Side-chain substitutions in a minibinder against a pyruvate:ferredoxin oxidoreductase core domain protein

The starting design is a 63-residue minibinder that cannot be placed reliably on its target, a bacterial pyruvate:ferredoxin oxidoreductase core domain-containing protein. All structures and binding outcomes here are predictions from modelled interfaces, not measurements.

Target sequence: MYEEIQTDDAEILIVAFGSMGRISKTVVRELRDEGINAGLLRPITVWPFPEKRLYTLASRIKKIFVTEMNAGQMLEDVERVVKGNAAIHFYGRPGGVVPIPQELKEEIKRLLGR

Starting binder sequence: MYLYRISIYDGIRPSRLVLRAEDDEDAIRKAREVFYDLLEKGGELYLQRDGEPHNSFKHVRRQ

In silico complex, binder last:
Amino acid sequence: MYEEIQTDDAEILIVAFGSMGRISKTVVRELRDEGINAGLLRPITVWPFPEKRLYTLASRIKKIFVTEMNAGQMLEDVERVVKGNAAIHFYGRPGGVVPIPQELKEEIKRLLGR
Amino acid sequence: MYLYRISIYDGIRPSRLVLRAEDDEDAIRKAREVFYDLLEKGGELYLQRDGEPHNSFKHVRRQ
Repeated sequence: MYEEIQTDDAEILIVAFGSMGRISKTVVRELRDEGINAGLLRPITVWPFPEKRLYTLASRIKKIFVTEMNAGQMLEDVERVVKGNAAIHFYGRPGGVVPIPQELKEEIKRLLGR
Repeated sequence: MYLYRISIYDGIRPSRLVLRAEDDEDAIRKAREVFYDLLEKGGELYLQRDGEPHNSFKHVRRQ
């Protein structure tokens, strides 16, 4: 099961769960206030992973930002589904310190070239 | 076109880029465009083409 926020017109897709998913909701709102059409795919649980939906989104959204509080366990699922059809930027925070929204916005703008 | 996994390490947090590129030089160019400011601050770039041995990351030196 998963949640989506504003993916229909997104130019960049954020994929995040748990605490990073919650913070990513704020990030979407703030980026859109700045004119950047970010969207969010938020899995509720990592298993089962929403593979079919991600595949569909990645056929249109060619820049994907993956962030999680570990070294990339969900990233492996995203890579398997996307298979290089979109560029993926992974930002991990192993060690348990949750970033503030500005930190994620800076990483996303890096992927966008802004 | 090959699938590349590119890691950048800035001494604090690793970041990774996964994308398709024509060859190592193209992958490096694309990675430098994404991580320009981290590289300016001394970040180190590592590159692996998918399908190569698991531990074959190539360190890309600055010039």

Each design modifies the incumbent, the best design so far. Substitutions are always in the binder, and residues numbered above 63 belong to the target.

The first design makes Pro14Phe + Ser15Leu in strand 2, where neither original residue has assignable contacts. Binding probably improves, and this variant becomes the incumbent. Phe14 rests against the target's Ala71 and Pro94 and forms a backbone hydrogen bond with Gly92, while Leu15 meets Tyr91. Removing proline frees a backbone amide, which may help the strand pair with the target as both new side chains bury nonpolar surface.

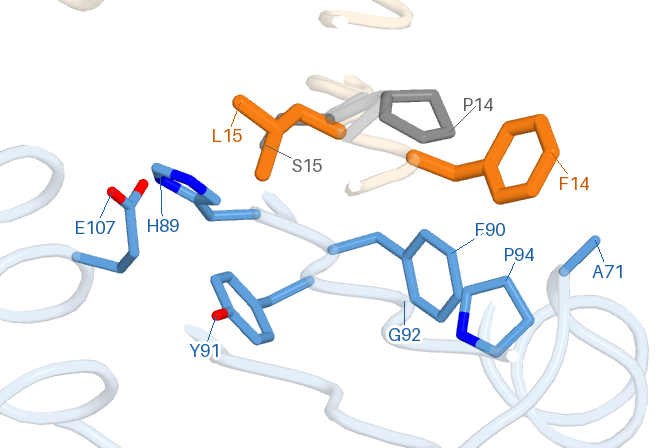
Pro14Phe + Ser15Leu, with old side chains in gray, new ones in orange and target residues, including Ala71, Tyr91, Gly92 and Pro94, in blue. In every panel, a dashed line is a polar contact in that particular model; the text counts only contacts that most of the models share.

In Val18Ile + Val34Met + Phe57Arg, the outgoing Val18 lies against target Glu79 and Ile88, Val34 in helix 1 contacts Arg110, and loop residue Phe57 has no lasting partner. Grafting these onto the incumbent improves its predicted grip, and all are kept. Ile18 retains valine's contacts, Met34 additionally reaches Leu111 and Arg57 stays unengaged, although the binder's Arg16 loses a salt bridge to Glu79. Fuller hydrophobic packing is a plausible cause, but no single substitution can be credited.

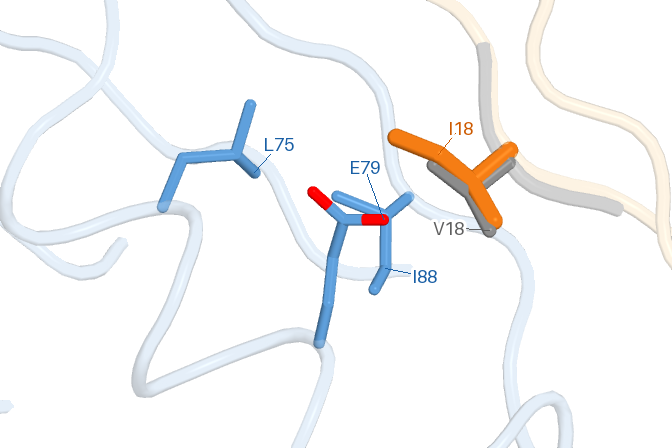
Val18Ile beside target Leu75, Glu79 and Ile88.

Phe14Gly removes the ring that sits on target Ala71 and Pro94. Predicted affinity decreases, so Phe14 stays. Gly14 only grazes Phe90 and Gly92, without the backbone hydrogen bond. Elsewhere in the binder, Leu15 gains contact with Glu107, but Ile12 leaves Arg93 and Arg13 approaches the like-charged Arg110. The ring appears to anchor this end of the strand.

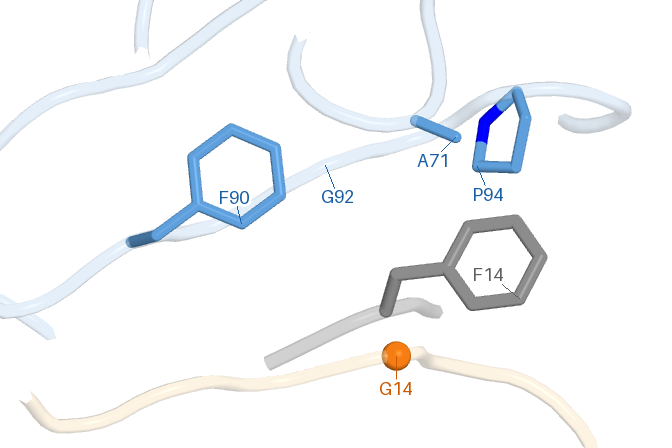
Phe14Gly with target Ala71, Phe90, Gly92 and Pro94.

Gly43Ala changes a loop residue with no stable target contact. Binding probably improves, and the substitution is carried forward. Ala43 makes no stable contact either, so the interface does not explain the gain; alanine may stiffen the loop.

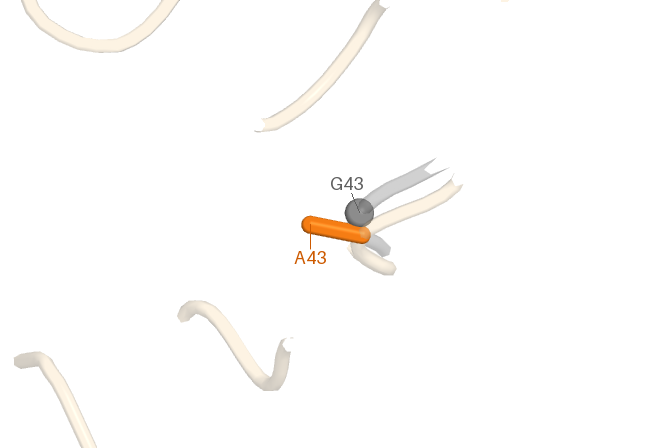
Gly43Ala, with no target residue near enough to draw.

Arg5Ile + Leu19Val + Asp37Glu replaces two salt-bridging residues, Arg5 in strand 1 (to target Glu79) and Asp37 in the helix (to Arg110), and a strand 2 leucine that brushes Ala87. The modelled grip loosens greatly, and the incumbent stands. Val19 settles against Ala87, but neither Ile5 nor Glu37 holds a contact. Losing both salt bridges is the likely cost, even though glutamate preserves aspartate's charge.

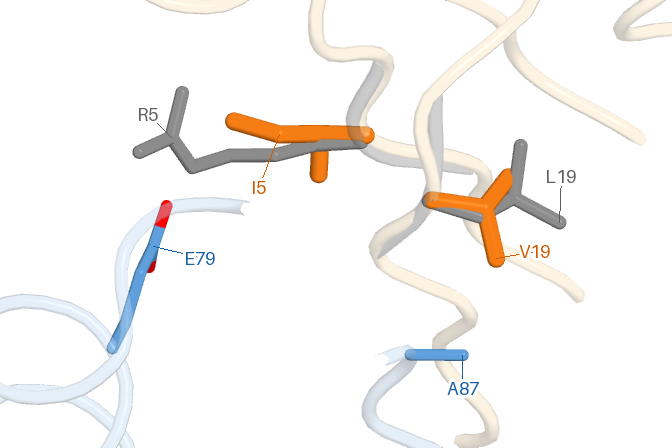
Leu19Val and Arg5Ile with target Glu79 and Ala87.

Leu19Val + Phe35Val shortens the leucine near Ala87 and the helix residue lying against target Arg110. Expected affinity falls sharply, and neither is kept. Val19 now has no persistent contact, and Val35 hardly reaches Arg110. An aromatic face probably supports the arginine better than valine does, though Val19 may share the blame.

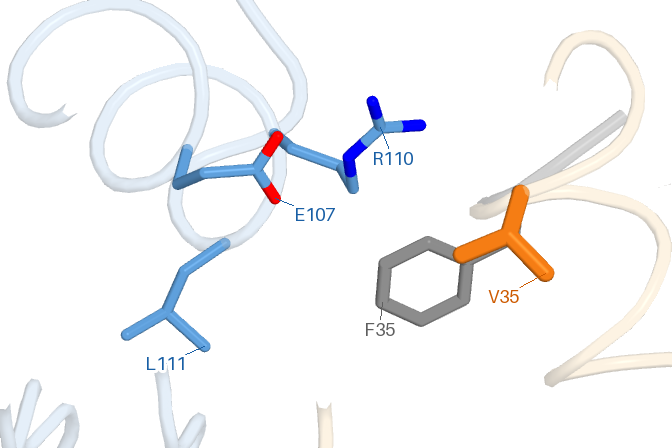
Phe35Val near target Glu107, Arg110 and Leu111.

Arg20Thr + Met34Glu alters a strand 2 arginine that hydrogen-bonds to the target backbone at Lys83 and Gly84, and the methionine on Arg110 and Leu111. Binding probably remains about the same, and the incumbent is retained. Thr20 touches Gly84 without those bonds, and the binder's Leu3 leaves Gly84. Glu34 hydrogen-bonds to His89 and forms a salt bridge with Arg110, while Asp37 loses its own. The gains and losses seem to cancel.

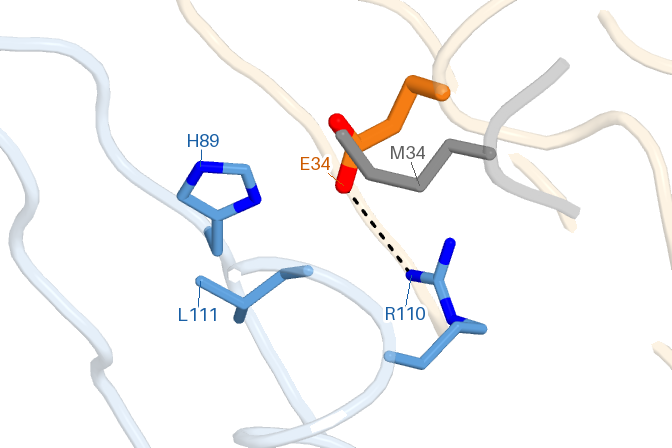
Met34Glu with target His89, Arg110 and Leu111.

Met34Thr + Phe35Asp changes neighbouring helix residues that together cover target Arg110 and Leu111. The pair greatly weakens the predicted grip and is dropped. Thr34 makes only glancing contacts, Asp35 makes none that last, and Ile12 leaves Arg93. Short polar side chains apparently cannot replace this packing, even with a charge opposite to the arginine's.

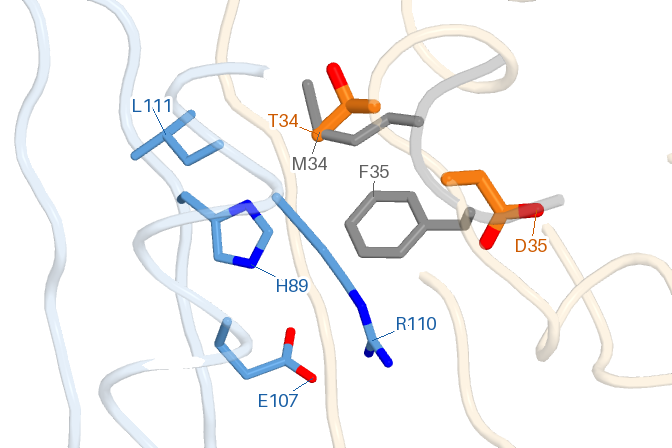
Met34Thr + Phe35Asp near target His89, Glu107, Arg110 and Leu111.

In Arg16Trp + Phe35Gln, the original Arg16 in strand 2 lies over target Leu75 and Phe90 and pairs with the Phe90 backbone, while Phe35 meets Arg110. Computed affinity drops steeply, and the incumbent stays. The variant has no dependable placement, so contacts cannot show why. Tryptophan may crowd the paired strand, or glutamine may weaken the helix contact.

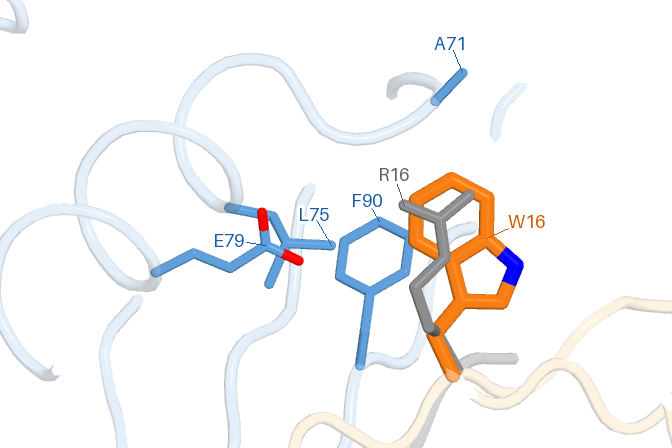
Arg16Trp with target Ala71, Leu75, Glu79 and Phe90.

Arg20Val + Met34Arg replaces the hydrogen-bond donor to target Lys83 and Gly84 and the methionine on Arg110 and Leu111. Binding probably deteriorates, and the pair is set aside. Val20 touches Gly84, but its side chain cannot hydrogen-bond, and Arg34 keeps Arg110 but not Leu111. These losses, with a positive charge placed beside Arg110, may account for the decline.

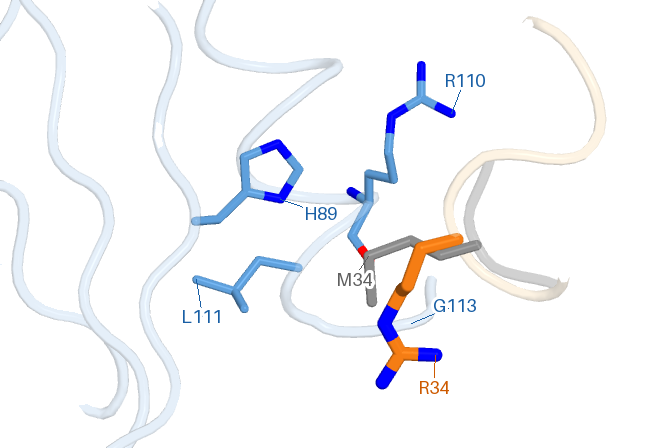
Met34Arg beside target His89, Arg110, Leu111 and Gly113.

Lys30Glu + Val60Ile alters a helix position and a loop position, neither in sustained contact with the target. The modelled grip improves, and both join the incumbent. The new residues are equally unengaged, so direct contacts offer no explanation.

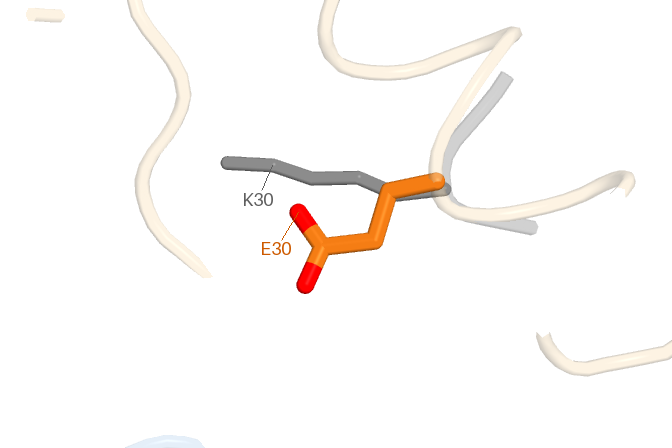
Lys30Glu, with no target residue within drawing range.

Phe14Glu + Ile18Ala changes two backbone-paired strand residues, the first resting on target Ala71 and Pro94 and the second on Glu79 and Ile88. Predicted affinity decreases greatly, and both are rejected. The binder no longer has a well-defined position on the target. Strand pairing probably needs support from hydrophobic side chains, although the two effects cannot be separated here.

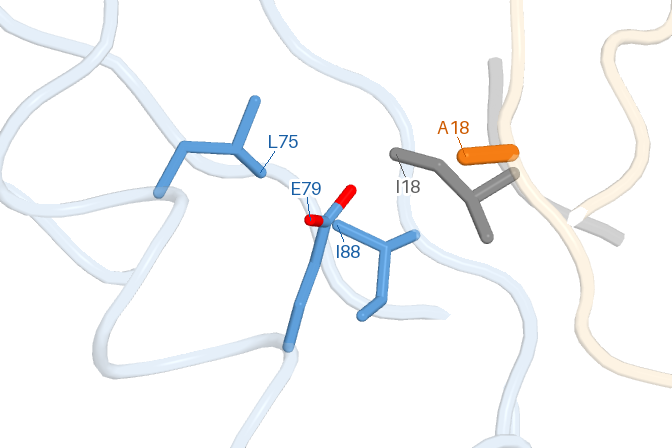
Ile18Ala near target Leu75, Glu79 and Ile88.

Ala21Leu + Leu45Ile modifies positions in strands 2 and 3 that lack persistent target contacts. Binding probably improves, and this design becomes the incumbent. Neither new residue engages the target, but the binder's Leu19 now sits firmly against Ala87. Altered packing within the binder may seat strand 2 better.

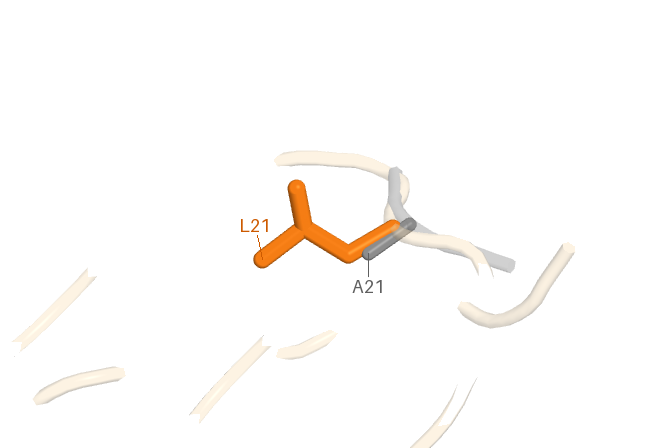
Ala21Leu, with no target residue close enough to show.

Ile18Met + Met34Asp replaces the isoleucine on target Glu79 and Ile88 and the methionine, whose packing partner in this incumbent is Arg110 alone. The expected grip loosens severely, and neither is adopted. Met18 keeps isoleucine's contacts, whereas Asp34 keeps only the backbone hydrogen bond to Arg110. The binder's Phe35 loses a contact with His89, though Arg16 gains Leu75 and a salt bridge to Glu79. Poorer helix packing is a likely cause, but a cost from the flexible Met18 cannot be excluded.

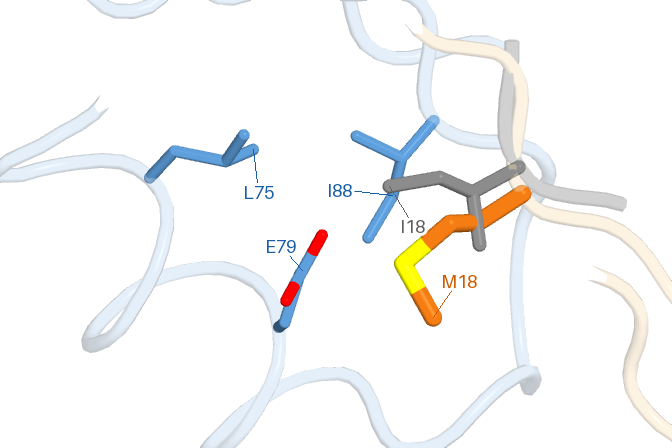
Ile18Met with target Leu75, Glu79 and Ile88.

In Leu19Arg + Asp37Met + Leu38Val, the outgoing Leu19 lies on target Ala87, Asp37 forms a salt bridge with Arg110, and Leu38 skims that arginine. Predicted affinity falls far below the incumbent's, and the set is discarded. Arg19 still meets Ala87, but Met37 scarcely contacts Arg110 and Val38 disengages. Met34 loses its backbone hydrogen bond, Phe35 its packing with His89 and Arg20 its packing with Gly84. Removing the salt bridge may unsettle the helix more widely.

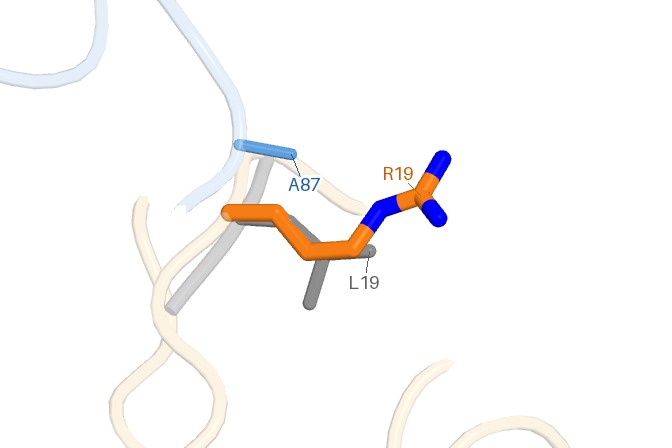
Leu19Arg beside target Ala87.

Leu15Tyr + Ile18Tyr replaces strand residues that contact target Tyr91 and Glu107, and Glu79 and Ile88, respectively. Binding probably deteriorates, so the incumbent holds. Both tyrosines keep those contacts, Tyr15 adding a hydrogen bond to Glu107 and Tyr18 reaching Leu75. However, the binder's Arg5 and Arg13 lose their salt bridges to Glu79 and Glu107, and Arg13 nears the like-charged Arg93 as Ile12 leaves it. The larger rings seem to disrupt more than they add.

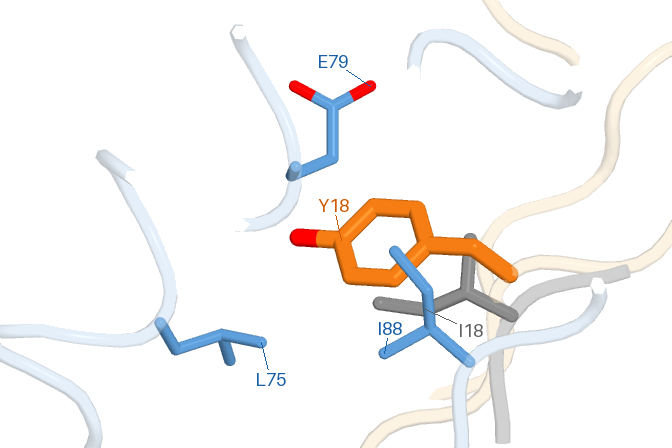
Ile18Tyr near target Leu75, Glu79 and Ile88.

Met34Ser shortens the helix side chain lying along target Arg110. It loosens the computed grip, and methionine is retained. Ser34 preserves the backbone hydrogen bond but not the packing, and the binder's Leu17 loses contact with His89. This single substitution suggests that position 34 benefits from a side chain long enough to engage Arg110.

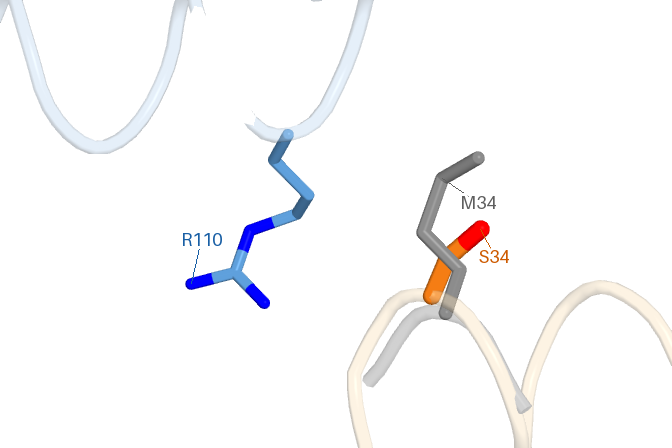
Met34Ser beside target Arg110.

Arg5Glu + Leu19Ile + Phe35Leu changes the salt-bridge partner of target Glu79, the leucine on Ala87 and the ring against His89 and Arg110. Modelled affinity decreases, and none is kept. Glu5 sits near the like-charged Glu79, Ile19 maintains Ala87, and Leu35 holds only Arg110, against which Met34 no longer packs. Charge repulsion and thinner helix packing may both contribute.

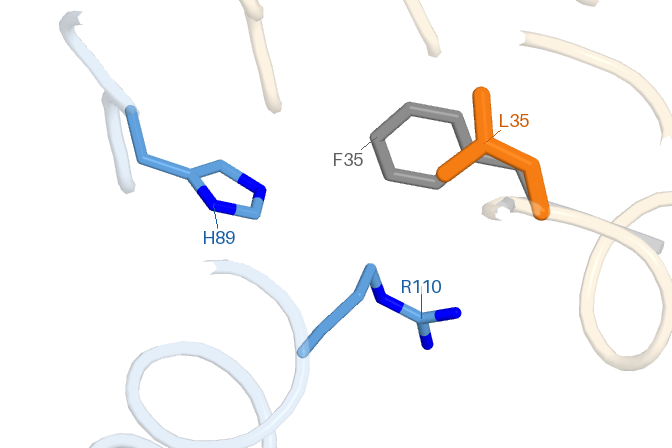
Phe35Leu with target His89 and Arg110.

Leu3Ile + Ile12Thr alters a strand 1 residue on target Gly84 and a loop residue on Arg93. Binding probably persists essentially unchanged, and the incumbent remains. Ile3 keeps Gly84, Thr12 only brushes Arg93 and Pro94, and Ile18 gains Leu75. The loop contact is perhaps minor, or its loss is offset.

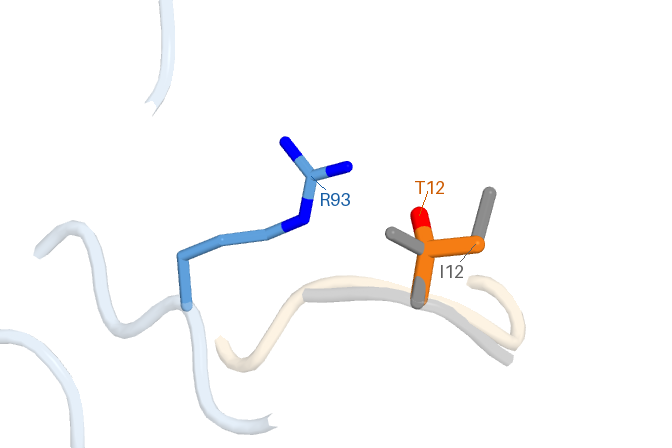
Ile12Thr beside target Arg93.

The best design overall carries Pro14Phe + Ser15Leu + Val18Ile + Ala21Leu + Lys30Glu + Val34Met + Gly43Ala + Leu45Ile + Phe57Arg + Val60Ile. It is predicted to bind far better than the starting design, through a confidently modelled interface.

Final binder sequence: MYLYRISIYDGIRFLRLILRLEDDEDAIREAREMFYDLLEKGAEIYLQRDGEPHNSRKHIRRQ

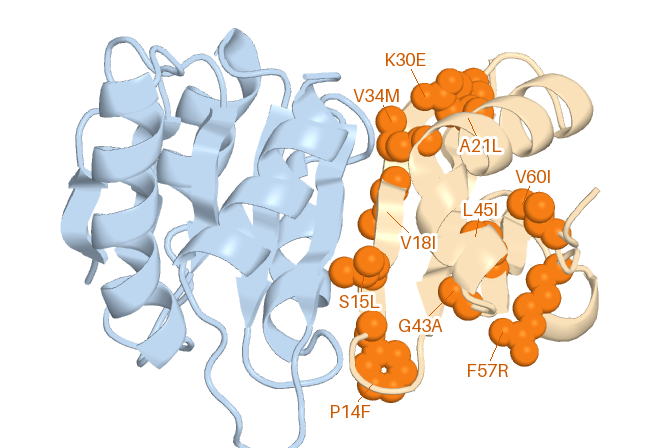
The whole final complex, with the target in pale blue, the binder in pale orange and side chains that differ from the start as orange spheres.

The predictions favor a binder whose strand 2 pairs with a target strand, through backbone hydrogen bonds from positions 14, 16 and 18 to Gly92, Phe90 and Ile88. Nonpolar side chains support this pairing: an aromatic ring at 14 against Ala71 and Pro94, and medium-sized aliphatic residues at 15, 17, 18 and 19. Around them, arginines at 5 and 13 complement target Glu79 and Glu107, and Arg20 bonds to the backbone of Lys83 and Gly84. On the helix, the favored arrangement surrounds target Arg110 with methionine at 34, phenylalanine at 35 and aspartate at 37; glutamate at 34 is tolerated alongside Thr20.

The predictions disfavor glycine at 14 and serine at 34. With less certainty, because these changes come in combinations, they also disfavor bulky aromatics at 15, 16 and 18, other short polar residues or arginine at 34, loss of the ring at 35, and uncompensated loss of the salt bridges from 5 and 37. Several predicted gains arise without any direct target contact, so positions outside the interface also merit variation.